Scientist: The target is a putative bacterial ATP-dependent RNA helicase. The site takes in strands, helices and loops, and the design is a 63-residue minibinder.

Target sequence: MSKTHLTEQKFSDFALHPKVVEALEKKGFHNCTPIQALALPLTLAGRDVAGQAQTGTGKTMAFLTSTFHYLLSHPAIADRKVNQPRALIMAPTRELAVQIHADAEPLAEATGLKLGLAYGGDGYDKQLKVLESGVDILIGTTGRLIDYAKQNHINLGAIQVVVLDEADRMYDSGLY

Starting binder: MKKYLLIKIGDKKYEIEVKENGFPIIISSDGEFENFFADEEELEKFLSKFDKDVFDLLKEIFK

A model of the two together, with the target as the first chain:
């Protein structure tokens, strides 16, 4: 198994919610990769340059850590309805959406925030049942999430965080 | 309420901070450009790169 290049910067060195830090440490994430060490100050302060790197897992964990921290630190709106997720994470493909959801599960278990997963193909009834029970973070493919919003299966009025992963794959390729 | 939009384009990341009563301010997180849109037209031009349905969804969230 190849080793990830880690910095001396620890997740515990940031002002992250204790339950987020606990979940990361249980999965063996103690020290940040270079991209994580650069990204976390940005998400906590709302400014500064984020570094870049050719990493998938490190970038995914960076925005997941930021999302979970933000939601635990900033309460939902007072009149939040069951069909109003607090975060929306959009991915261009089913495979990426499934990977993001899997990476999020340890954080969700530790924090109590509920995950939903939405993508095209089979599983419509099961996906809808999860949404009807209420989710905090909805992860899915672009097309299915847009369809759910248009059909009023979800309402976007309580969204506090939006993530577009591989957003250049969401650019308009339509008619001229 | 402050809302966050995290956009990952290749290896670049953009953070959008939305003011409670005004236009969003986009600060490039890679440090090469700080883009402050002067009006809604400039913001719409930037967002027009996205597919129409994505653009409409983002506008609904950040209206």
């Amino acid at each position: 198994m190849s080793k990830t290049h880690l910095t001396e910067q620890k997740f515990s060195d940031f002002a992250l919610h204790p339950k987020v830090v606990e979940a990361l440490e249980k999965k063996g994430f103690h020290n940040c990769t270079p991209i994580q060490a650069l990204a976390l100050p940005l998400t906590l302060a709302g400014r500064d340059v984020a570094g870049q790197a050719q990493t998938g897992t490190g970038k995914t964990m960076a925005f997941l850590t930021s999302t979970f921290h933000y939601l635990l630190s900033h309460p939902a709106i007072a009149d939040r309805k069951v069909n109003q997720p607090r975060a929306l994470i959009m991915a261009p493909t089913r495979e990426l959406a499934v990977q993001i959801h899997a990476d999020a599960e340890p954080l969700a278990e530790a924090t109590g925030l509920k995950l939903g997963l939405a993508y095209g193909g089979d599983g419509y009834d099961k996906q809808l049942k999860v949404l009807e029970s209420g989710v905090d973070i909805l992860i899915g493919t672009t097309g299915r999430l847009i369809d759910y919003a248009k059909q009023n299966h979800i309402n976007l009025g309580a969204i506090q965080v939006v993530v577009l992963d591989e957003a250049d794959r969401m650019y308009d390729s339509g008619l001229y | 309420m402050k809302k966050y939009l995290l956009i990952k384009i290749g290896d670049k990341k953009y953070e959008i901070e939305v003011k409670e009563n005004g236009f969003p301010i986009i600060i490039s997180s890679d440090g090469e450009f700080e883009n402050f849109f002067a009006d809604e037209e400039e913001l719409e031009k930037f967002l027009s790169k996205f597919d129409k349905d994505v653009f409409d969804l983002l506008k609904e969230i950040f209206k």

Colleague: Every structure and outcome here is a computer prediction, not a measurement. The starting binder, our first baseline, has no reliable placement on the target.

Scientist: Does L6→I, in the binder's first strand, reduce how well it holds onto the target?

Colleague: No, the predicted hold becomes firmer, and this candidate becomes the baseline. I6 makes backbone hydrogen bonds with target V162 and L164 and rests against V163. Isoleucine branches close to the backbone and favors strands, which may help the two chains pair.

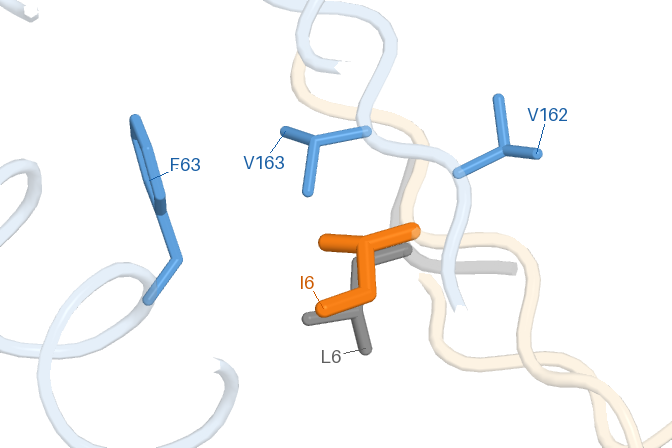
L6→I, with the old side chain gray, the new one orange, and target F63, V162 and V163 blue. These views use one predicted model apiece and draw its polar contacts as dashes; the text follows the consensus of the predictions, so the two can differ.

Scientist: How would binding shift with Y4→E and I9→T in the first strand, D30→Q in a loop and F62→S in the second helix?

Colleague: It would likely weaken greatly, with no reliable placement left. In the baseline, Y4 meets target Y70, I9 meets target A167 and D168, and F62 meets target V162, while D30 has no steady partner. Making three packing residues more polar probably hurts, though none is isolated.

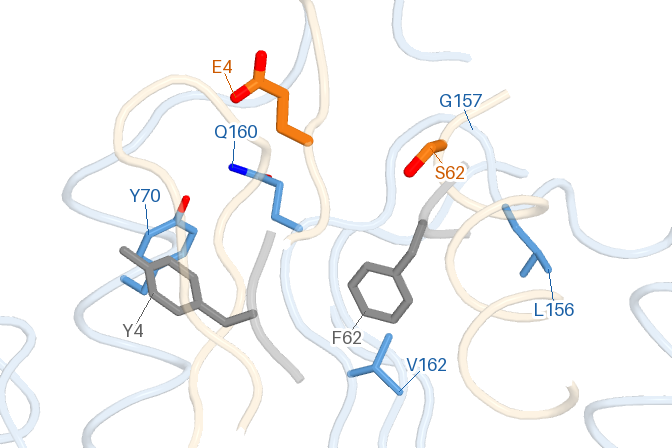
Y4→E and F62→S laid onto the earlier pose, near target Y70, Q160 and V162.

Scientist: Is binding lower or higher after Y4→L with K13→M, in the second strand?

Colleague: Higher in the prediction, so both carry forward. L4 keeps the contact with target Y70 and the backbone bonds to Q160 and V162, and adds V161. K13 only grazes the target, whereas M13 lies against target F63. Binder E15 also gains a hydrogen bond to target S66. Either new hydrophobic contact could explain the gain.

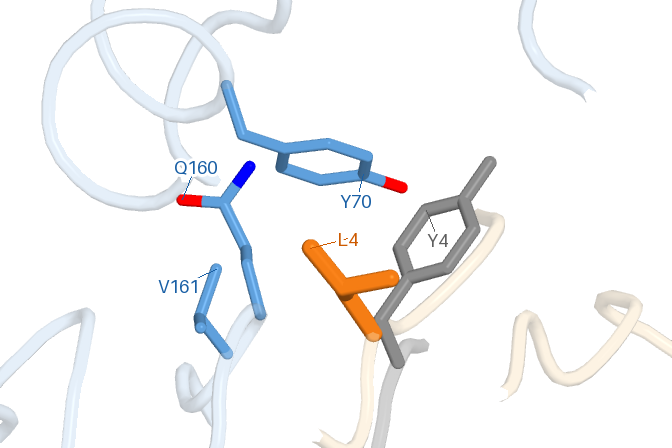
Y4→L beside target Y70, Q160 and V161.

Scientist: Does K49→T, in the first helix, loosen the hold?

Colleague: No, the modelled hold is about the same, and K49 stays. Threonine loses lysine's packing against target Y171 but keeps the backbone bond to D172, so that packing seems dispensable.

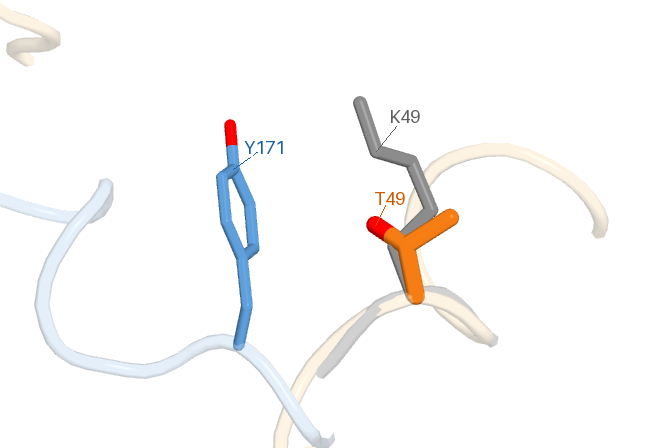
K49→T beside target Y171.

Scientist: How would binding shift if the binder took on L4→I?

Colleague: It would probably not shift, so L4 remains. Both isomers touch target Y70 and V161 and make the same backbone bonds. Binder E15 loses contacts with target V49 and S66, and binder I27 with target D48, at no apparent cost.

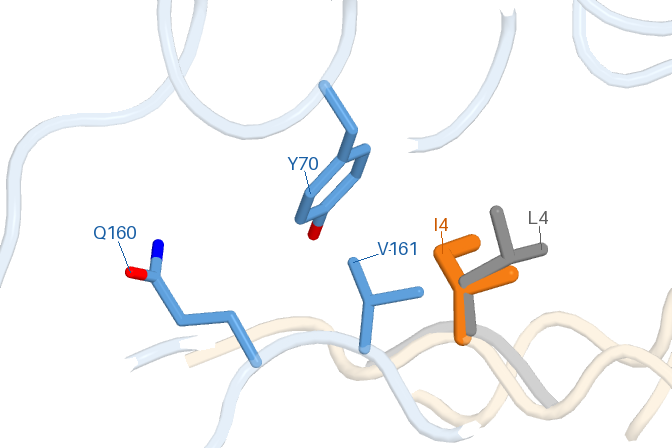
L4→I near target Y70, Q160 and V161.

Scientist: Is binding lower or higher after K8→E in the first strand and F50→Y in a loop?

Colleague: Lower, as computed, and neither is kept. K8 forms a salt bridge with target D165. Glutamate bridges to target K59 instead, but puts a negative charge beside D165. Y50 keeps phenylalanine's contacts with target L164, A167, M170 and Y171. Repulsion is a plausible cause, though the added hydroxyl could also cost something.

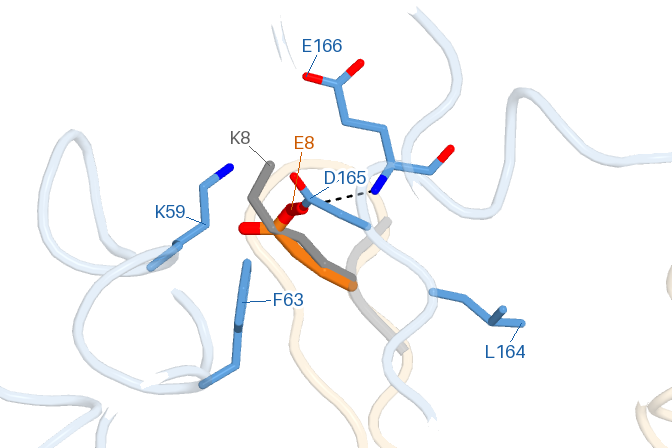
K8→E among target K59, D165 and E166.

Scientist: Do E15→L, in the second strand, and F62→H reduce the hold?

Colleague: Yes, the predicted hold is reduced, and the baseline stands. Leucine cannot make glutamate's hydrogen bonds to target T43 and S66, and the more polar histidine scarcely reaches target V162, where phenylalanine packs. Binder L5 and I27 lose contacts too, so the cause may be shared.

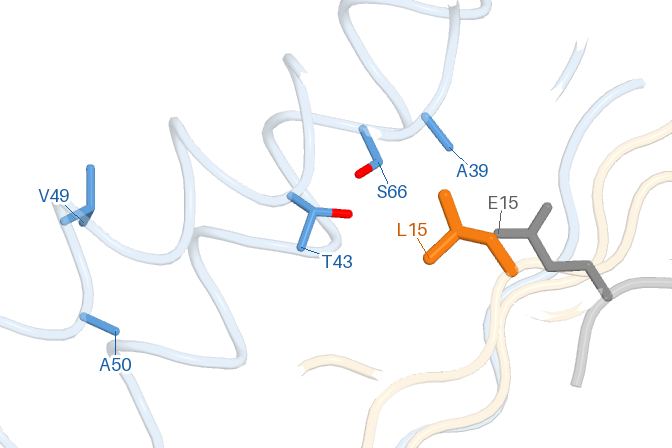
E15→L near target T43, V49 and S66.

Scientist: How would binding respond to I9→L with I27→L, in the third strand?

Colleague: It would probably stay level, so neither is adopted. In this baseline I9 touches only target D168, and leucine adds A167 and Y171. Position 27 keeps target D48 but loses V49. The effects may cancel, or both may be small.

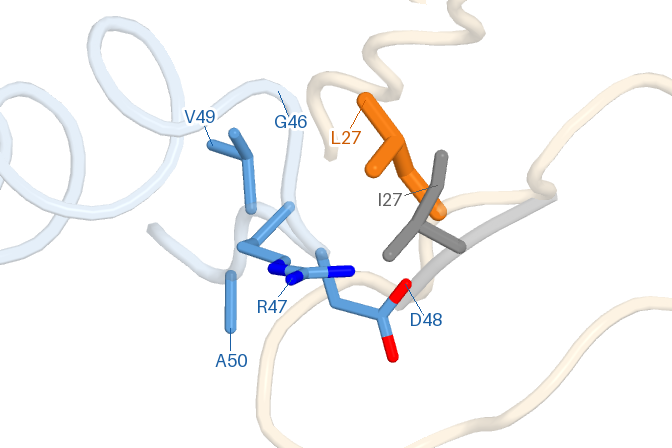
I27→L beside target R47, D48 and V49.

Scientist: Is binding lower or higher after E17→T, in the second strand?

Colleague: Neither; the prediction is essentially the same, and E17 stays. Glutamate only brushes target G46 and Y70, and threonine has no lasting contact. The binder shifts and sheds a few packing contacts, apparently minor ones.

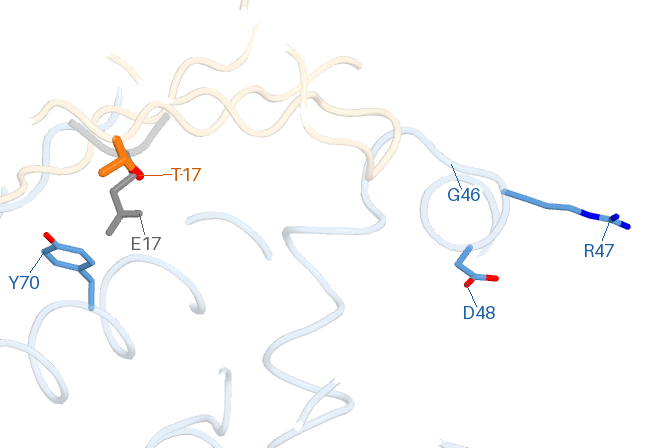
E17→T near target G46 and Y70.

Scientist: Does I25→R, in the third strand, weaken the hold?

Colleague: No, the computed hold is essentially unaffected, and the baseline is unchanged. Isoleucine hardly reaches target D48, and arginine forms no steady contact, even with that opposite charge nearby.

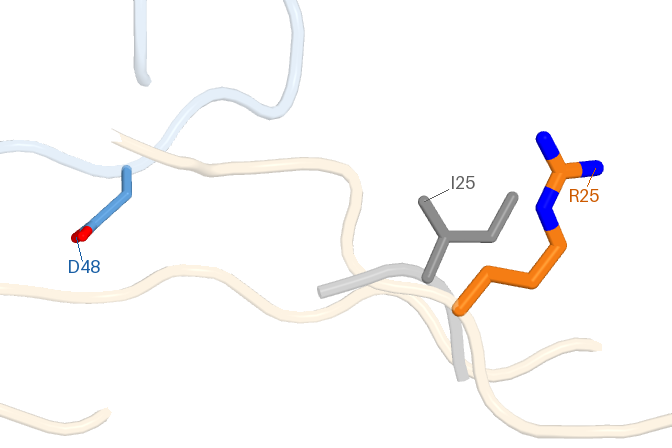
I25→R near target D48.

Scientist: How would binding shift with K8→Y and the loop edit D51→F?

Colleague: It would likely weaken sharply, and the candidate, which has no dependable pose, is dropped. Tyrosine cannot form K8's salt bridge to target D165, and phenylalanine may disturb the loop where D51 bonds to the backbone of target M170. Either bulky ring could be responsible.

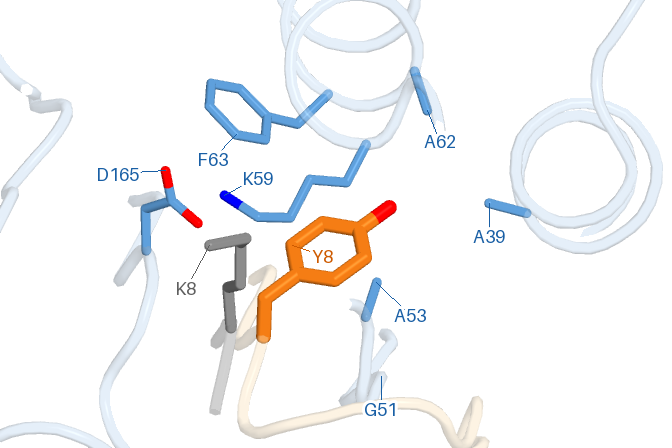
K8→Y with target K59, F63 and D165.

Scientist: Is binding lower or higher after E15→Y with F46→L, in the first helix?

Colleague: Higher, by prediction, making this the baseline. Tyrosine gives up glutamate's hydrogen bonds and only skims target A62, F63 and S66, while position 46 has no steady contact either way. The pose shifts, with binder M13 gaining target K59 and binder I27 losing target D48. These contacts don't clearly explain the gain.

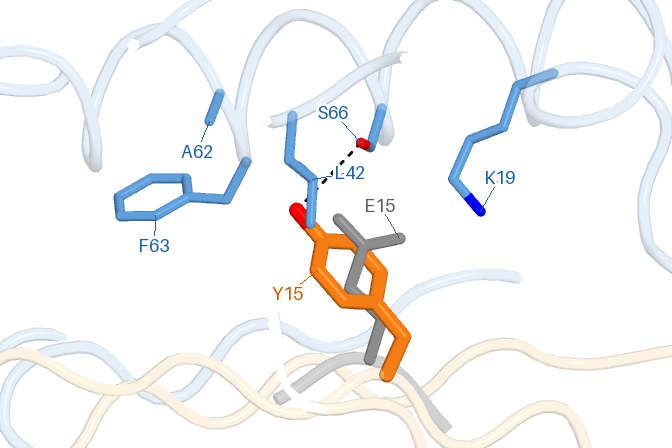
E15→Y, with the old binder laid onto the new pose, near target A62, F63 and S66.

Scientist: Does I9→L, now paired with S28→E in the third strand, reduce the hold?

Colleague: No, the modelled hold becomes firmer, and both are kept. L9 again adds target A167 and Y171 to D168. S28 grazes target I35 and E28 has no steady partner, but the pose moves and binder E34 gains a salt bridge with target R47. Since the earlier I9→L pairing is neutral, the benefit may depend on E28 or the changed baseline.

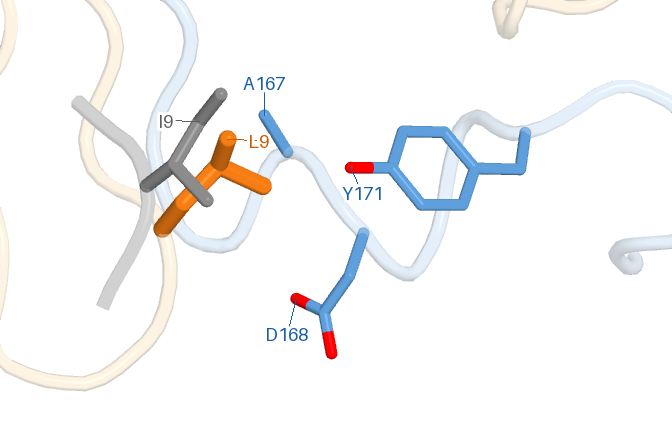
I9→L beside target A167, D168 and Y171.

Scientist: How would binding shift with I6→T, L9→F, G10→A in a loop and K52→Q in the second helix?

Colleague: It would likely fall a long way, so all are discarded. T6 keeps its backbone bonds and target V163 but loses isoleucine's contact with target F63. F9 keeps leucine's partners, A10 gains a backbone bond to target D168, and position 52 stays unengaged. The pose shifts and binder E34's bridge disappears. A hydroxyl in a hydrophobic spot is one suspect among four edits.

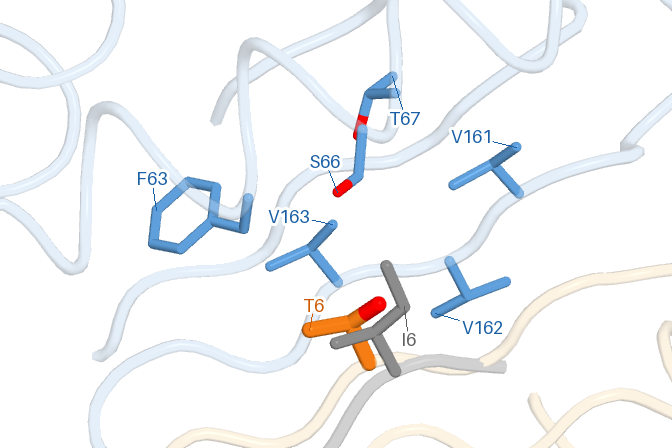
I6→T among target F63, V162 and V163.

Scientist: Is binding lower or higher after D51→P alone?

Colleague: Predicted binding is lower, so D51 stays. Proline touches target M170, G174 and Y176, but the backbone bond to M170 goes, as do binder K49's bond to target D172 and binder E34's bridge. Proline lacks an amide hydrogen and restricts the backbone, which probably spoils this loop's pairing.

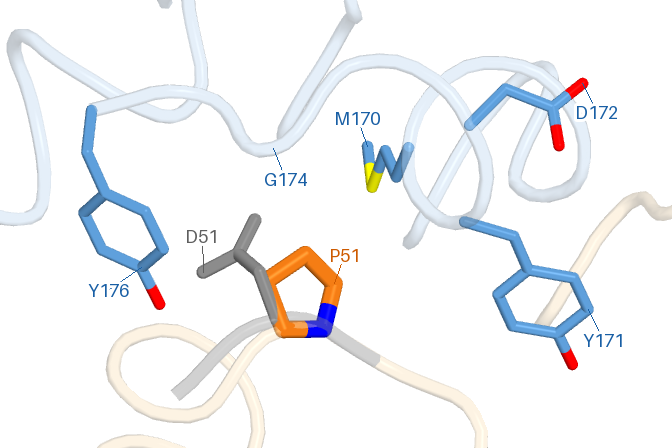
D51→P near target M170, D172, G174 and Y176.

Scientist: Do Y15→F, I26→T and S29→E in the strands, plus V54→I in the second helix, loosen the hold?

Colleague: No, the hold is expected to tighten, and all four carry forward. F15 and T26, whose predecessors make little or no contact, both settle against target L42. I54 turns valine's glancing contacts with target T142 and M170 into packing, and position 29 stays unengaged. As the pose shifts, binder E28 bridges to target K59 and binder E34's bridge is lost. Closer packing may help, but no single edit earns the credit.

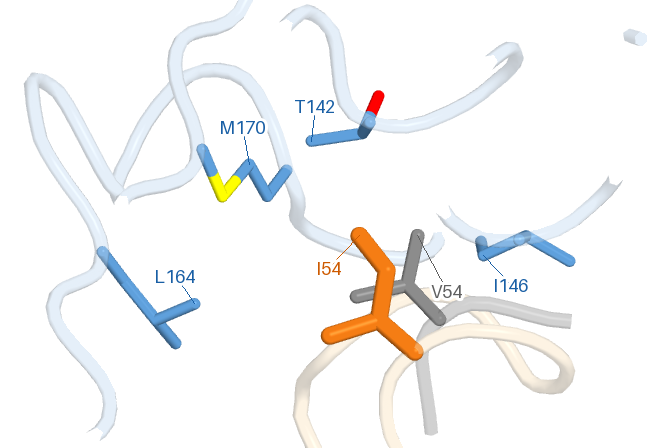
V54→I among target T142, I146 and M170.

Scientist: How would binding shift with L5→R, in the first strand?

Colleague: It would likely weaken greatly, so L5 stays. Arginine still touches target V162, but the pose moves, and binder K3 and L4 lose their packing against target Q160 and V161. A charge beside this hydrophobic strand probably unsettles the pairing.

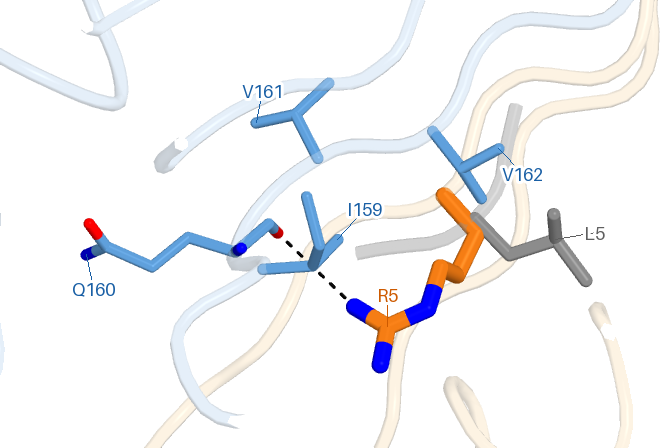
L5→R beside target Q160, V161 and V162.

Scientist: Which design comes out best overall?

Colleague: The candidate that adds Y15→F, I26→T, S29→E and V54→I, inheriting L4, I6, L9, M13, E28 and L46. It is predicted to bind far better than the start, with a confidently modelled interface.

Final binder: MKKLLIIKLGDKMYFIEVKENGFPITIEEDGEFENFFADEEELEKLLSKFDKDIFDLLKEIFK

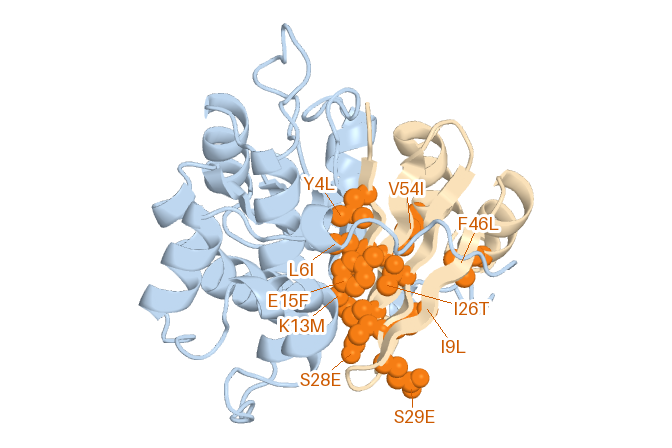
The final complex, with the target pale blue, the binder pale orange and side chains that differ from the start as orange spheres.

Scientist: What does this target want from a binder?

Colleague: The predictions favor a first strand whose positions 4, 6 and 8 pair backbone to backbone along target Q160 to A167. Its side chains are mostly aliphatic: leucine or isoleucine at 4, leucine at 5 and 9, and isoleucine at 6, with lysine at 8 facing target D165.

Around that strand, the favored design sets binder M13 against target F63, binder F15 and T26 against target L42, binder F50 and I54 against target M170, and binder F62 against target V162, though none of these is tested alone. Binder positions 17, 25 and 49 tolerate the edits tried.

The predictions argue most directly against arginine at 5 and proline at 51. Grouped edits also suggest avoiding polar replacements at 4, 6, 9 and 62, and acidic or aromatic ones at 8.